# Fitting an antibody to the tail end of MsrB

The last residue of the target chain is a glutamate, which ends the sequence with an acidic side chain next to a backbone terminus. It belongs to bacterial peptide methionine sulfoxide reductase MsrB, an enzyme that repairs oxidized methionine. Our binder, an antibody Fv, covers this tail and nearby loops and strands. Every structure and binding outcome here is computed, not measured.

Target sequence: MRKKIEKPDAEWREQLTPEQYEVTREKGTERPFSGDYQVTDVHGIYHCVCCNAPLFENEHKFDAGCGWPSFDRPLSSESVEEHFDTSHGMRRVEVTCGRCNAHLGHVFPDGPPTTGNRFCINSVALNFHEGE

Starting Fv: VH: DVQLQESGPSLVKPSQTLSLTCSVTGDSVTRKYWSWIRKFPGNRLEYMGFVNLKGYTRYNPSLKSRISITRDTSKNQYYLDLNSVTTEDTATYYCANLRKDYWGQGTLVTVSA VL: DIVLTQSPATLSVTPGNSVSLSCRASQSVEFNLHWYQQKSHESPRLLIKYADILESGIPSRFSGSGSGTDFTLSINSVETEDFGMYFCQQNMQGIRTFGGGTKLEIK

This is the structural model for those sequences.
């Protein structure tokens, strides 16, 4: 069981850009294709922009054609949490950082055959750390 | 499955260049970071450096002027050259990819007159 | 460079008991801390990556915790196959560095 990182909202606002705060702390969504992350030829780990926890590995990224970075799985089962929501007649599963509850995006069951899952993640919620 | 195998001399004289080869099967030297690590007598590990997907290298500052890591994509091999060795370079040398936990079996190189 | 200090240097334990191994970093490595096991005449083996993520194929009696500068590897109910050397390693920035190791030996 991981210990959660908790901070007052004022500290998050001071630490994060307005867009980062809106997406990660207020459950906003970045516009499609608005992030600076594209398919790359490098290895690395995507970390939570809020708490620096490692979340996704570039090897699990795939091009879903939807304008947001997409992954077939998290780095581990504890890296993210999934929250079921049936509001508004749509079944969506929210994905949050397992350490600090930052809103990251959603997971859908229409992913590649490897896992069947598509973790559709706001690029503004991630920092990419290139390297081994 | 991916396998790494070190090869090279087991004995090198002081002041010579230690040269080792890592043969990679099951993956390409152009697709990952490939490292050299050594273990000294007394069980101390030292990370020596890497060559990455684009051929970029980075070396341990303690070895900077003596170390070179190169690769040959046609043979799917990468190499360690360590210049001007002394007896303090006696160690077991490993080739590895640390993120996937791929390791060679290690090769002991003794530096002795 | 980031220096990793492991303690104790040697830990003697009777199989079936639990142990904890310490790794301290000279400056914050955030979650970029990994644990390796090395038995005699074998290559190192990754146990825990990024502080607390268990590597595939590693028994669940191994666990990791910590962030920043203080990290712990725990082995619940040590088995005879667990004896050997344990190293922490950081990849926060620059060249990776290893701790000096802890030897786990039979009491």
């Amino acid at each position: 069981m991981r210990k959660k990182i908790e901070k007052p909202d004022a500290e998050w606002r001071e630490q994060l850009t307005p867009e980062q705060y809106e997406v990660t702390r207020e459950k906003g969504t970045e516009r499609p294709f608005s992030g600076d992350y594209q398919v790359t030829d490098v290895h690395g780990i995507y970390h939570c922009v809020c708490c620096n926890a490692p979340l996704f590995e570039n090897e699990h990224k795939f091009d879903a054609g939807c304008g947001w970075p997409s992954f077939d799985r998290p780095l581990s089962s504890e890296s993210v949490e999934e929250h079921f929501d049936t509001s508004h007649g749509m079944r969506r599963v929210e994905v949050t950082c397992g350490r600090c509850n930052a809103h990251l995006g959603h997971v859908f069951p229409d992913g590649p055959p490897t896992t069947g899952n598509r973790f559709c993640i706001n690029s503004v919620a991630l920092n990419f750390h290139e390297g081994e | 499955d991916v396998q790494l195998q070190e090869s090279g001399p087991s004995l090198v004289k002081p002041s010579q260049t230690l040269s080792l080869t890592c043969s990679v099967t099951g993956d390409s030297v152009t697709r990952k970071y490939w490292s050299w690590i050594r273990k000294f007598p007394g069980n101390r590990l030292e990370y020596m450096g890497f060559v990455n997907l684009k051929g970029y290298t980075r070396y341990n500052p303690s070895l900077k002027s003596r170390i070179s890591i190169t690769r040959d994509t046609s043979k799917n091999q990468y190499y360690l050259d360590l210049n001007s060795v002394t007896t303090e370079d006696t160690a077991t040398y490993y080739c590895a990819n640390l993120r996937k936990d791929y390791w060679g079996q290690g090769t002991l190189v003794t530096v002795s007159a | 460079d980031i220096v990793l200090t492991q303690s104790p240097a040697t830990l003697s334990v009777t199989p079936g008991n639990s142990v904890s191994l310490s790794c301290r970093a000279s400056q914050s490595v955030e979650f970029n801390l990994h644990w390796y096991q090395q038995k005699s005449h074998e290559s190192p083996r990754l146990l825990i990556k990024y502080a607390d993520i268990l590597e595939s194929g590693i028994p669940s009696r191994f666990s990791g915790s910590g962030s920043g500068t203080d990290f712990t590897l725990s082995i619940n109910s040590v088995e005879t196959e667990d004896f050997g050397m344990y190293f922490c390693q950081q990849n926060m920035q620059g060249i990776r560095t290893f701790g000096g190791g802890t030897k786990l030996e039979i009491k």

Numbering runs sequentially along each chain, without an antibody scheme. Binder residues are marked VH or VL, and unmarked residues belong to the target. Each mutant is built from and compared with the reference, the best design so far.

## 1. VH Arg31 and VL Tyr50

Relative to the starting reference, leucine in place of VH Arg31 and lysine in place of VL Tyr50 greatly weaken the predicted association. VH Arg31, in CDR-H1, hydrogen-bonds through its backbone to His43, while VL Tyr50, in CDR-L2, lies against Ile45 and Pro54. Lysine's charge may suit that nonpolar patch poorly, but the mutant has no reliable pose to inspect.

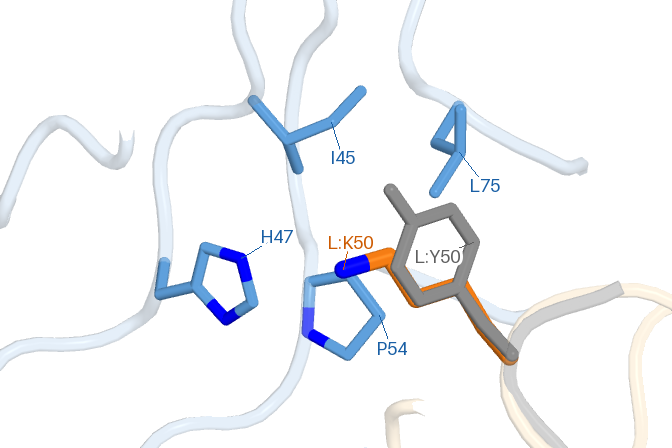
Lysine in place of VL Tyr50, overlaid on the reference pose, with the old side chain gray, the new one orange, and target Ile45, His47, Pro54 and Leu75 blue. Each close-up shows one of several predicted models, with close polar atoms joined by dashes; the discussion ignores those that don't recur across predictions.

## 2. VH Arg31 and VL Tyr50

With glycine in place of VH Arg31 and leucine in place of VL Tyr50, the mutant is predicted to bind far less strongly than the reference. Its placement is again uncertain. Leucine is nonpolar but may be unable to cover Ile45 and Pro54 as a flat ring does. Glycine could also loosen the backbone facing His43.

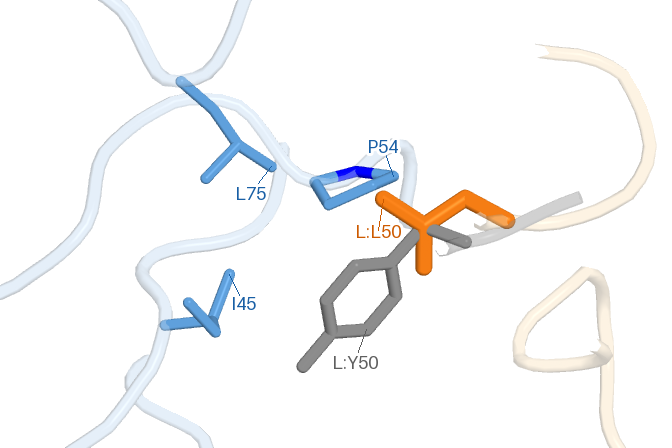
Leucine in place of VL Tyr50, with target Ile45, Pro54 and Leu75.

## 3. VH Lys100 and VL Glu30

With arginine in place of VH Lys100 and asparagine in place of VL Glu30, the modelled complex is more stable. In CDR-H3, the lysine's salt bridge to Glu59 gives way to an arginine bridge to Glu57, and neighbouring VH Arg99 gains contact with Ile45. VL Asn30, in CDR-L1, rests on Asn52 as the glutamate does. Shedding negative charge may help at this acid-rich site, though neither swap is tested alone. Both carry forward into the new reference.

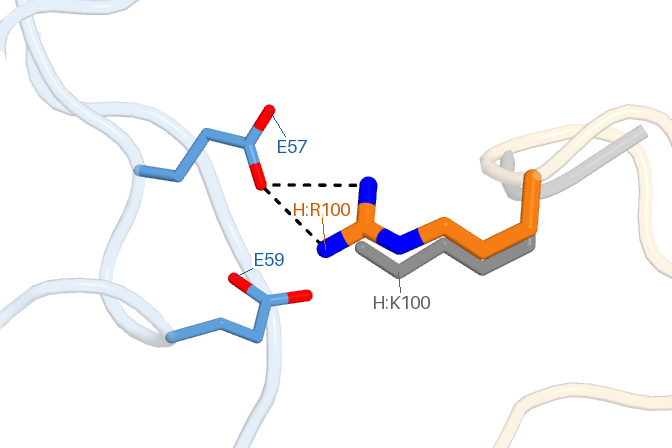
Arginine in place of VH Lys100, with target Glu57 and Glu59.

## 4. VH Arg99 and VH Arg100

Glutamate in place of VH Arg99 and serine in place of VH Arg100 sharply weaken the computed association. In the reference, VH Arg99 pairs with Glu57 and Glu59, touches Ile45 and Glu132, and hydrogen-bonds to the Gly131 backbone. VH Arg100 also pairs with Glu57. No dependable pose emerges, plausibly because an acid now faces acids with both positive charges gone.

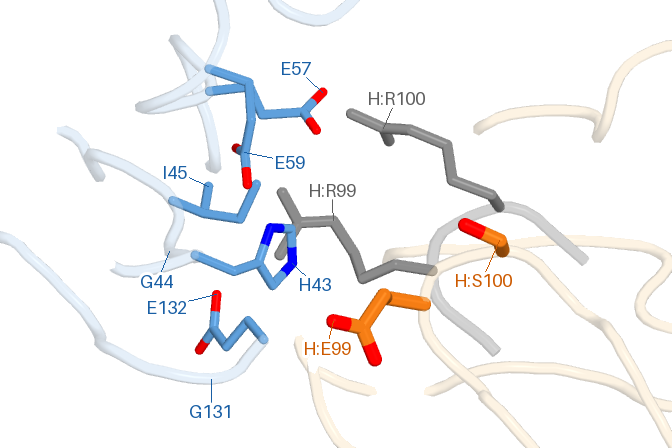
Glutamate and serine in place of VH Arg99 and VH Arg100, with target Glu57, Glu59 and Glu132.

## 5. VH Arg31 and VH Arg99

The mutant with glutamine in place of VH Arg31 and glycine in place of VH Arg99 is expected to bind much less strongly. The glutamine only grazes Asp41 and His43, without the backbone hydrogen bond. Glycine has no side chain to reach Glu57 or Glu59, and VH Ser35 loses its hydrogen bond to Glu132. A new bond from VH Tyr33 to Glu130 apparently cannot compensate.

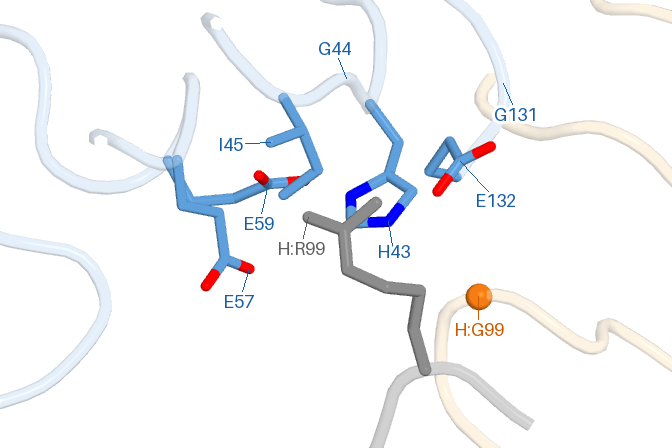
Glycine in place of VH Arg99, with target His43, Glu57, Glu59 and Glu132.

## 6. VH Leu53 and VL Ile53

With arginine in place of VH Leu53 and leucine in place of VL Ile53, the predicted complex is less stable. In CDR-H2, arginine keeps the His43 contact and adds a hydrogen bond to the Asp41 backbone. In CDR-L2, leucine keeps Leu75 and Ser76 and reaches Glu78. VL Asn30 leaves Asn52, but the contacts offer no clear explanation.

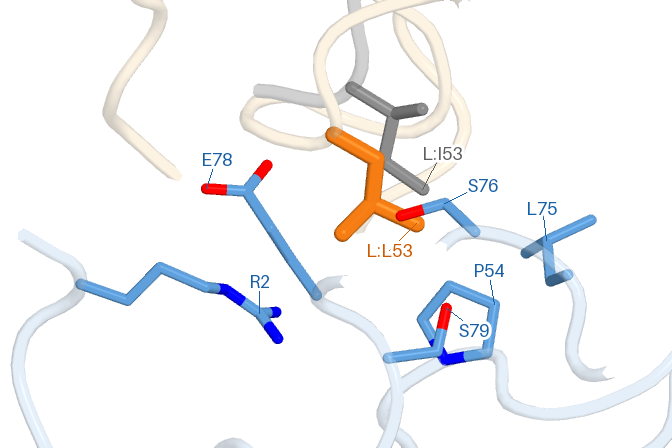
Leucine in place of VL Ile53, with target Leu75, Ser76 and Glu78.

## 7. VH Arg99 and VL Asn30

Relative to the reference, aspartate in place of VH Arg99 and arginine in place of VL Asn30 greatly weaken the predicted association. The mutant cannot be placed with confidence. Like glutamate before it, aspartate would bring negative charge toward Glu57 and Glu59, so repulsion is a likely cause. The bulky arginine near Asn52 may contribute.

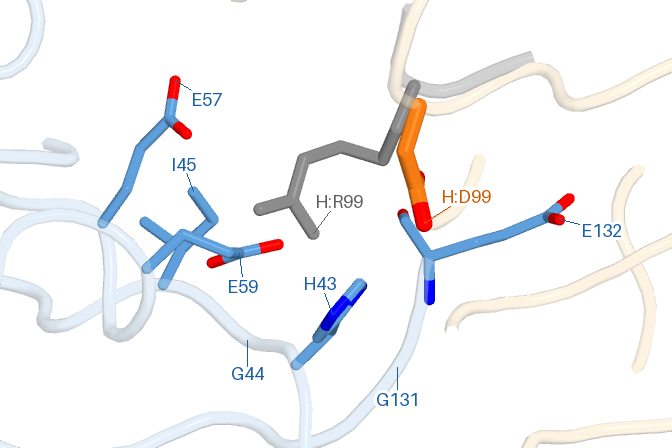
Aspartate in place of VH Arg99, overlaid on the reference pose, with target Glu57, Glu59 and Glu132.

## 8. VH Arg100 and VL Asn30

Given asparagine in place of VH Arg100 and threonine in place of VL Asn30, the mutant is predicted to bind less strongly. The new asparagine gives up the Glu57 salt bridge and finds no lasting partner, and VH Tyr33 slips off His43. Threonine adds a hydrogen bond to Asn52, but the losses seem to outweigh it.

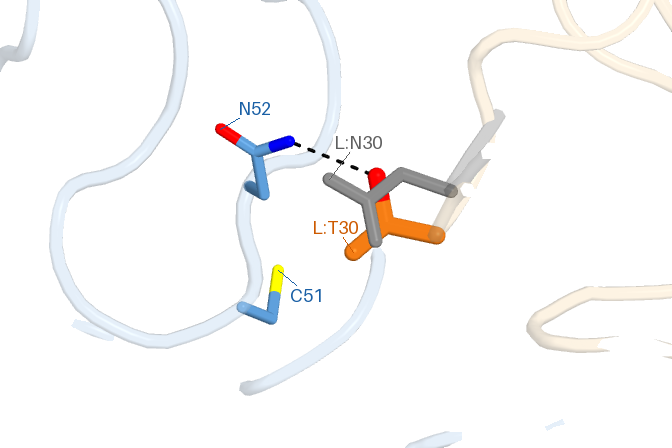
Threonine in place of VL Asn30, with target Cys51 and Asn52.

## 9. VH Tyr33 and VH Leu53

With isoleucine in place of VH Tyr33 and threonine in place of VH Leu53, the computed complex is less stable. Isoleucine meets His43, Gly131 and Glu132, as the tyrosine does, but has no ring or hydroxyl to offer. Threonine merely brushes Asp41 and His43, where leucine sits against the histidine. Together, the smaller side chains may enclose His43 too loosely.

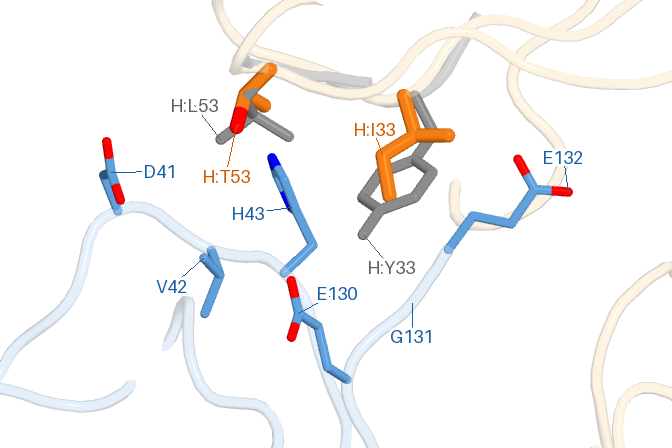
Isoleucine and threonine in place of VH Tyr33 and VH Leu53, with target Asp41, His43, Gly131 and Glu132.

## 10. VH Arg31 and VL Phe31

Tryptophan in place of VH Arg31 and serine in place of VL Phe31 weaken the modelled association by a wide margin. VL Phe31, in CDR-L1, spreads over Asn52, Ala53, Pro54 and the target's own Arg99. Serine is probably too small and polar for that surface, and tryptophan may crowd His43. With no trustworthy pose, both ideas remain guesses.

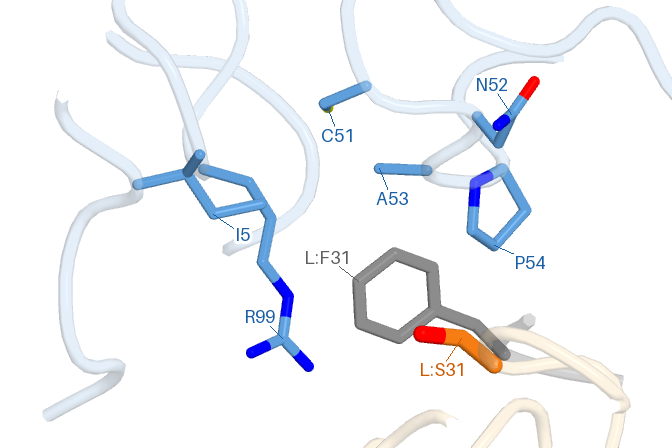
Serine in place of VL Phe31, overlaid on the reference pose, with target Asn52, Ala53, Pro54 and Arg99.

## 11. VH Arg99 and VL Phe31

The mutant with methionine in place of VH Arg99 and leucine in place of VL Phe31 is expected to bind far less strongly. Methionine touches His43, Gly131 and Glu132 but cannot form salt bridges with Glu57 and Glu59. Leucine retains target Ala53 and Arg99 while losing Asn52 and Pro54. Generic nonpolar bulk seems a poor substitute for this pairing of charge and ring.

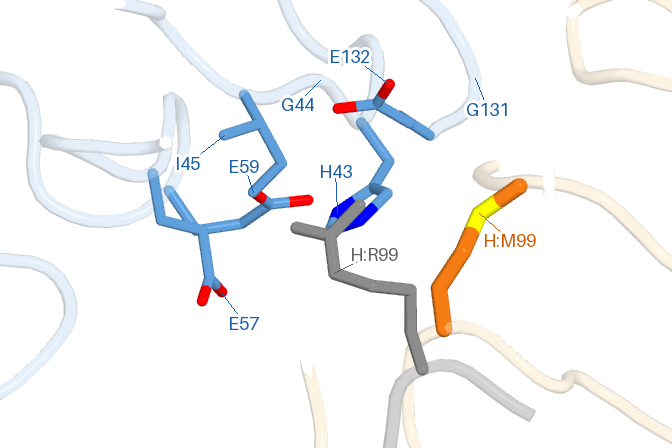
Methionine in place of VH Arg99, with target His43, Glu57, Glu59 and Glu132.

## 12. VH Leu53 and VL Tyr50

With tyrosine in place of VH Leu53 and valine in place of VL Tyr50, the predicted complex is much less stable. Its geometry is unresolved. Valine may fall short of Pro54 and Leu75, which VL Tyr50 covers in the reference, and the new tyrosine may fit awkwardly beside His43.

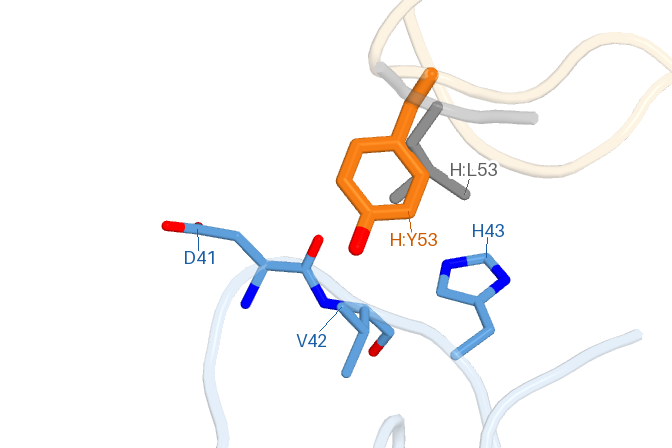
Tyrosine in place of VH Leu53, overlaid on the reference pose, with target Asp41, Val42 and His43.

## 13. VH Leu53 and VL Gly94

Relative to the reference, threonine in place of VH Leu53 and leucine in place of VL Gly94 strengthen the predicted association. Threonine keeps the His43 contact and hydrogen-bonds to the Asp41 backbone. In CDR-L3, leucine leans on Glu130, where glycine has no consistent contact. VH Tyr33 gains hydrogen bonds to Glu130 and the His43 backbone.

Mutant 9 has the same threonine, so the difference may lie in keeping VH Tyr33, adding VL Leu94, or both. The two swaps carry forward into the new reference.

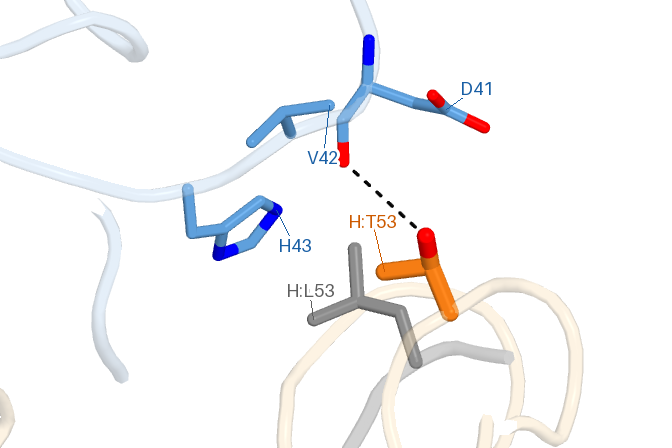
Threonine in place of VH Leu53, with target Asp41, Val42 and His43.

## 14. VH Lys32 and VL Phe31

With asparagine in place of VH Lys32 and tyrosine in place of VL Phe31, the mutant is computed to bind far less strongly. In CDR-H1, asparagine keeps the lysine's His43 contact and adds a hydrogen bond. Tyrosine retains all the phenylalanine's partners. VH Tyr33 loses packing against Glu130 and Glu132 and its bond to His43, while VL gains bonds to the tail. Lost positive charge may matter, but these mixed changes hardly explain so large a drop.

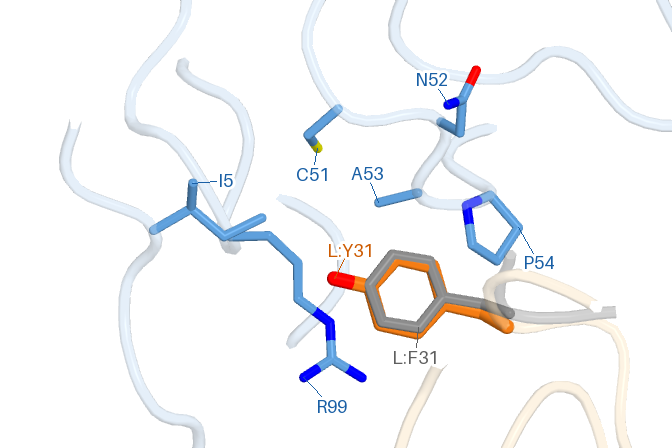
Tyrosine in place of VL Phe31, with target Asn52, Ala53, Pro54 and Arg99.

## 15. VH Thr53 and VL Asn30

With asparagine in place of VH Thr53 and threonine in place of VL Asn30, the modelled complex is much less stable. VH Asn53 keeps the Asp41 bond but leaves His43, while VL Thr30 again hydrogen-bonds to Asn52. Packing also disappears between VL Phe31 and Pro54, VH Arg99 and Gly44, and framework VH Tyr47 and Glu132, suggesting a looser fit throughout.

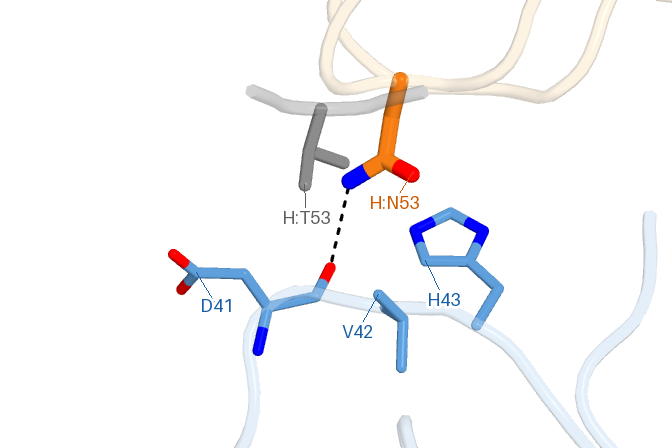
Asparagine in place of VH Thr53, with target Asp41, Val42 and His43.

## 16. VH Lys32 and VL Asn30

Arginine in place of VH Lys32 and glycine in place of VL Asn30 weaken the predicted association. Arginine trades the His43 contact for a salt bridge to Glu59, and glycine lets go of Asn52. VH Arg99 gains a hydrogen bond to His43 but no longer nestles against Gly44 and Ile45. The lost packing may cost more than the new bonds return.

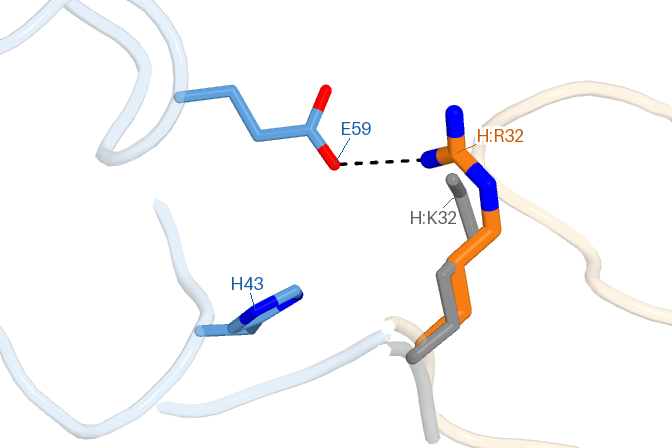
Arginine in place of VH Lys32, with target His43 and Glu59.

## What MsrB wants from a binder

Mutant 13 is the best design overall and is predicted to bind more strongly than the start. It carries VH Thr53, VH Arg100, VL Asn30 and VL Leu94.

Final Fv: VH: DVQLQESGPSLVKPSQTLSLTCSVTGDSVTRKYWSWIRKFPGNRLEYMGFVNTKGYTRYNPSLKSRISITRDTSKNQYYLDLNSVTTEDTATYYCANLRRDYWGQGTLVTVSA VL: DIVLTQSPATLSVTPGNSVSLSCRASQSVNFNLHWYQQKSHESPRLLIKYADILESGIPSRFSGSGSGTDFTLSINSVETEDFGMYFCQQNMQLIRTFGGGTKLEIK

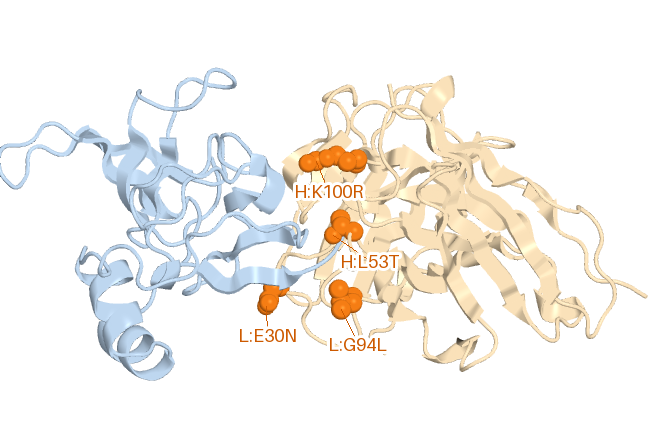
The whole final complex, with the target pale blue, the binder pale orange, and side chains that differ from the start as orange spheres.

Because the swaps come in pairs, preferences at single positions are inferences. The predictions favor arginines at VH 99 and VH 100, facing Glu57 and Glu59. They also favor aromatic rings around Pro54: phenylalanine at VL 31 and tyrosine at VL 50. Nearby, VL Asp52, never swapped, pairs with target Arg2 and Arg99.

Around His43, the favored set is VH Arg31, VH Lys32, VH Tyr33 and the small, polar VH Thr53. At the tail, nonpolar VL Leu94 meets Glu130, while VH Ser35, VH Tyr47 and the VH Leu98 backbone hydrogen-bond to Glu132.

The predictions disfavor acidic or neutral replacements for the CDR-H3 arginines, removal of the aromatic rings, and swaps that gain a hydrogen bond while giving up close packing elsewhere.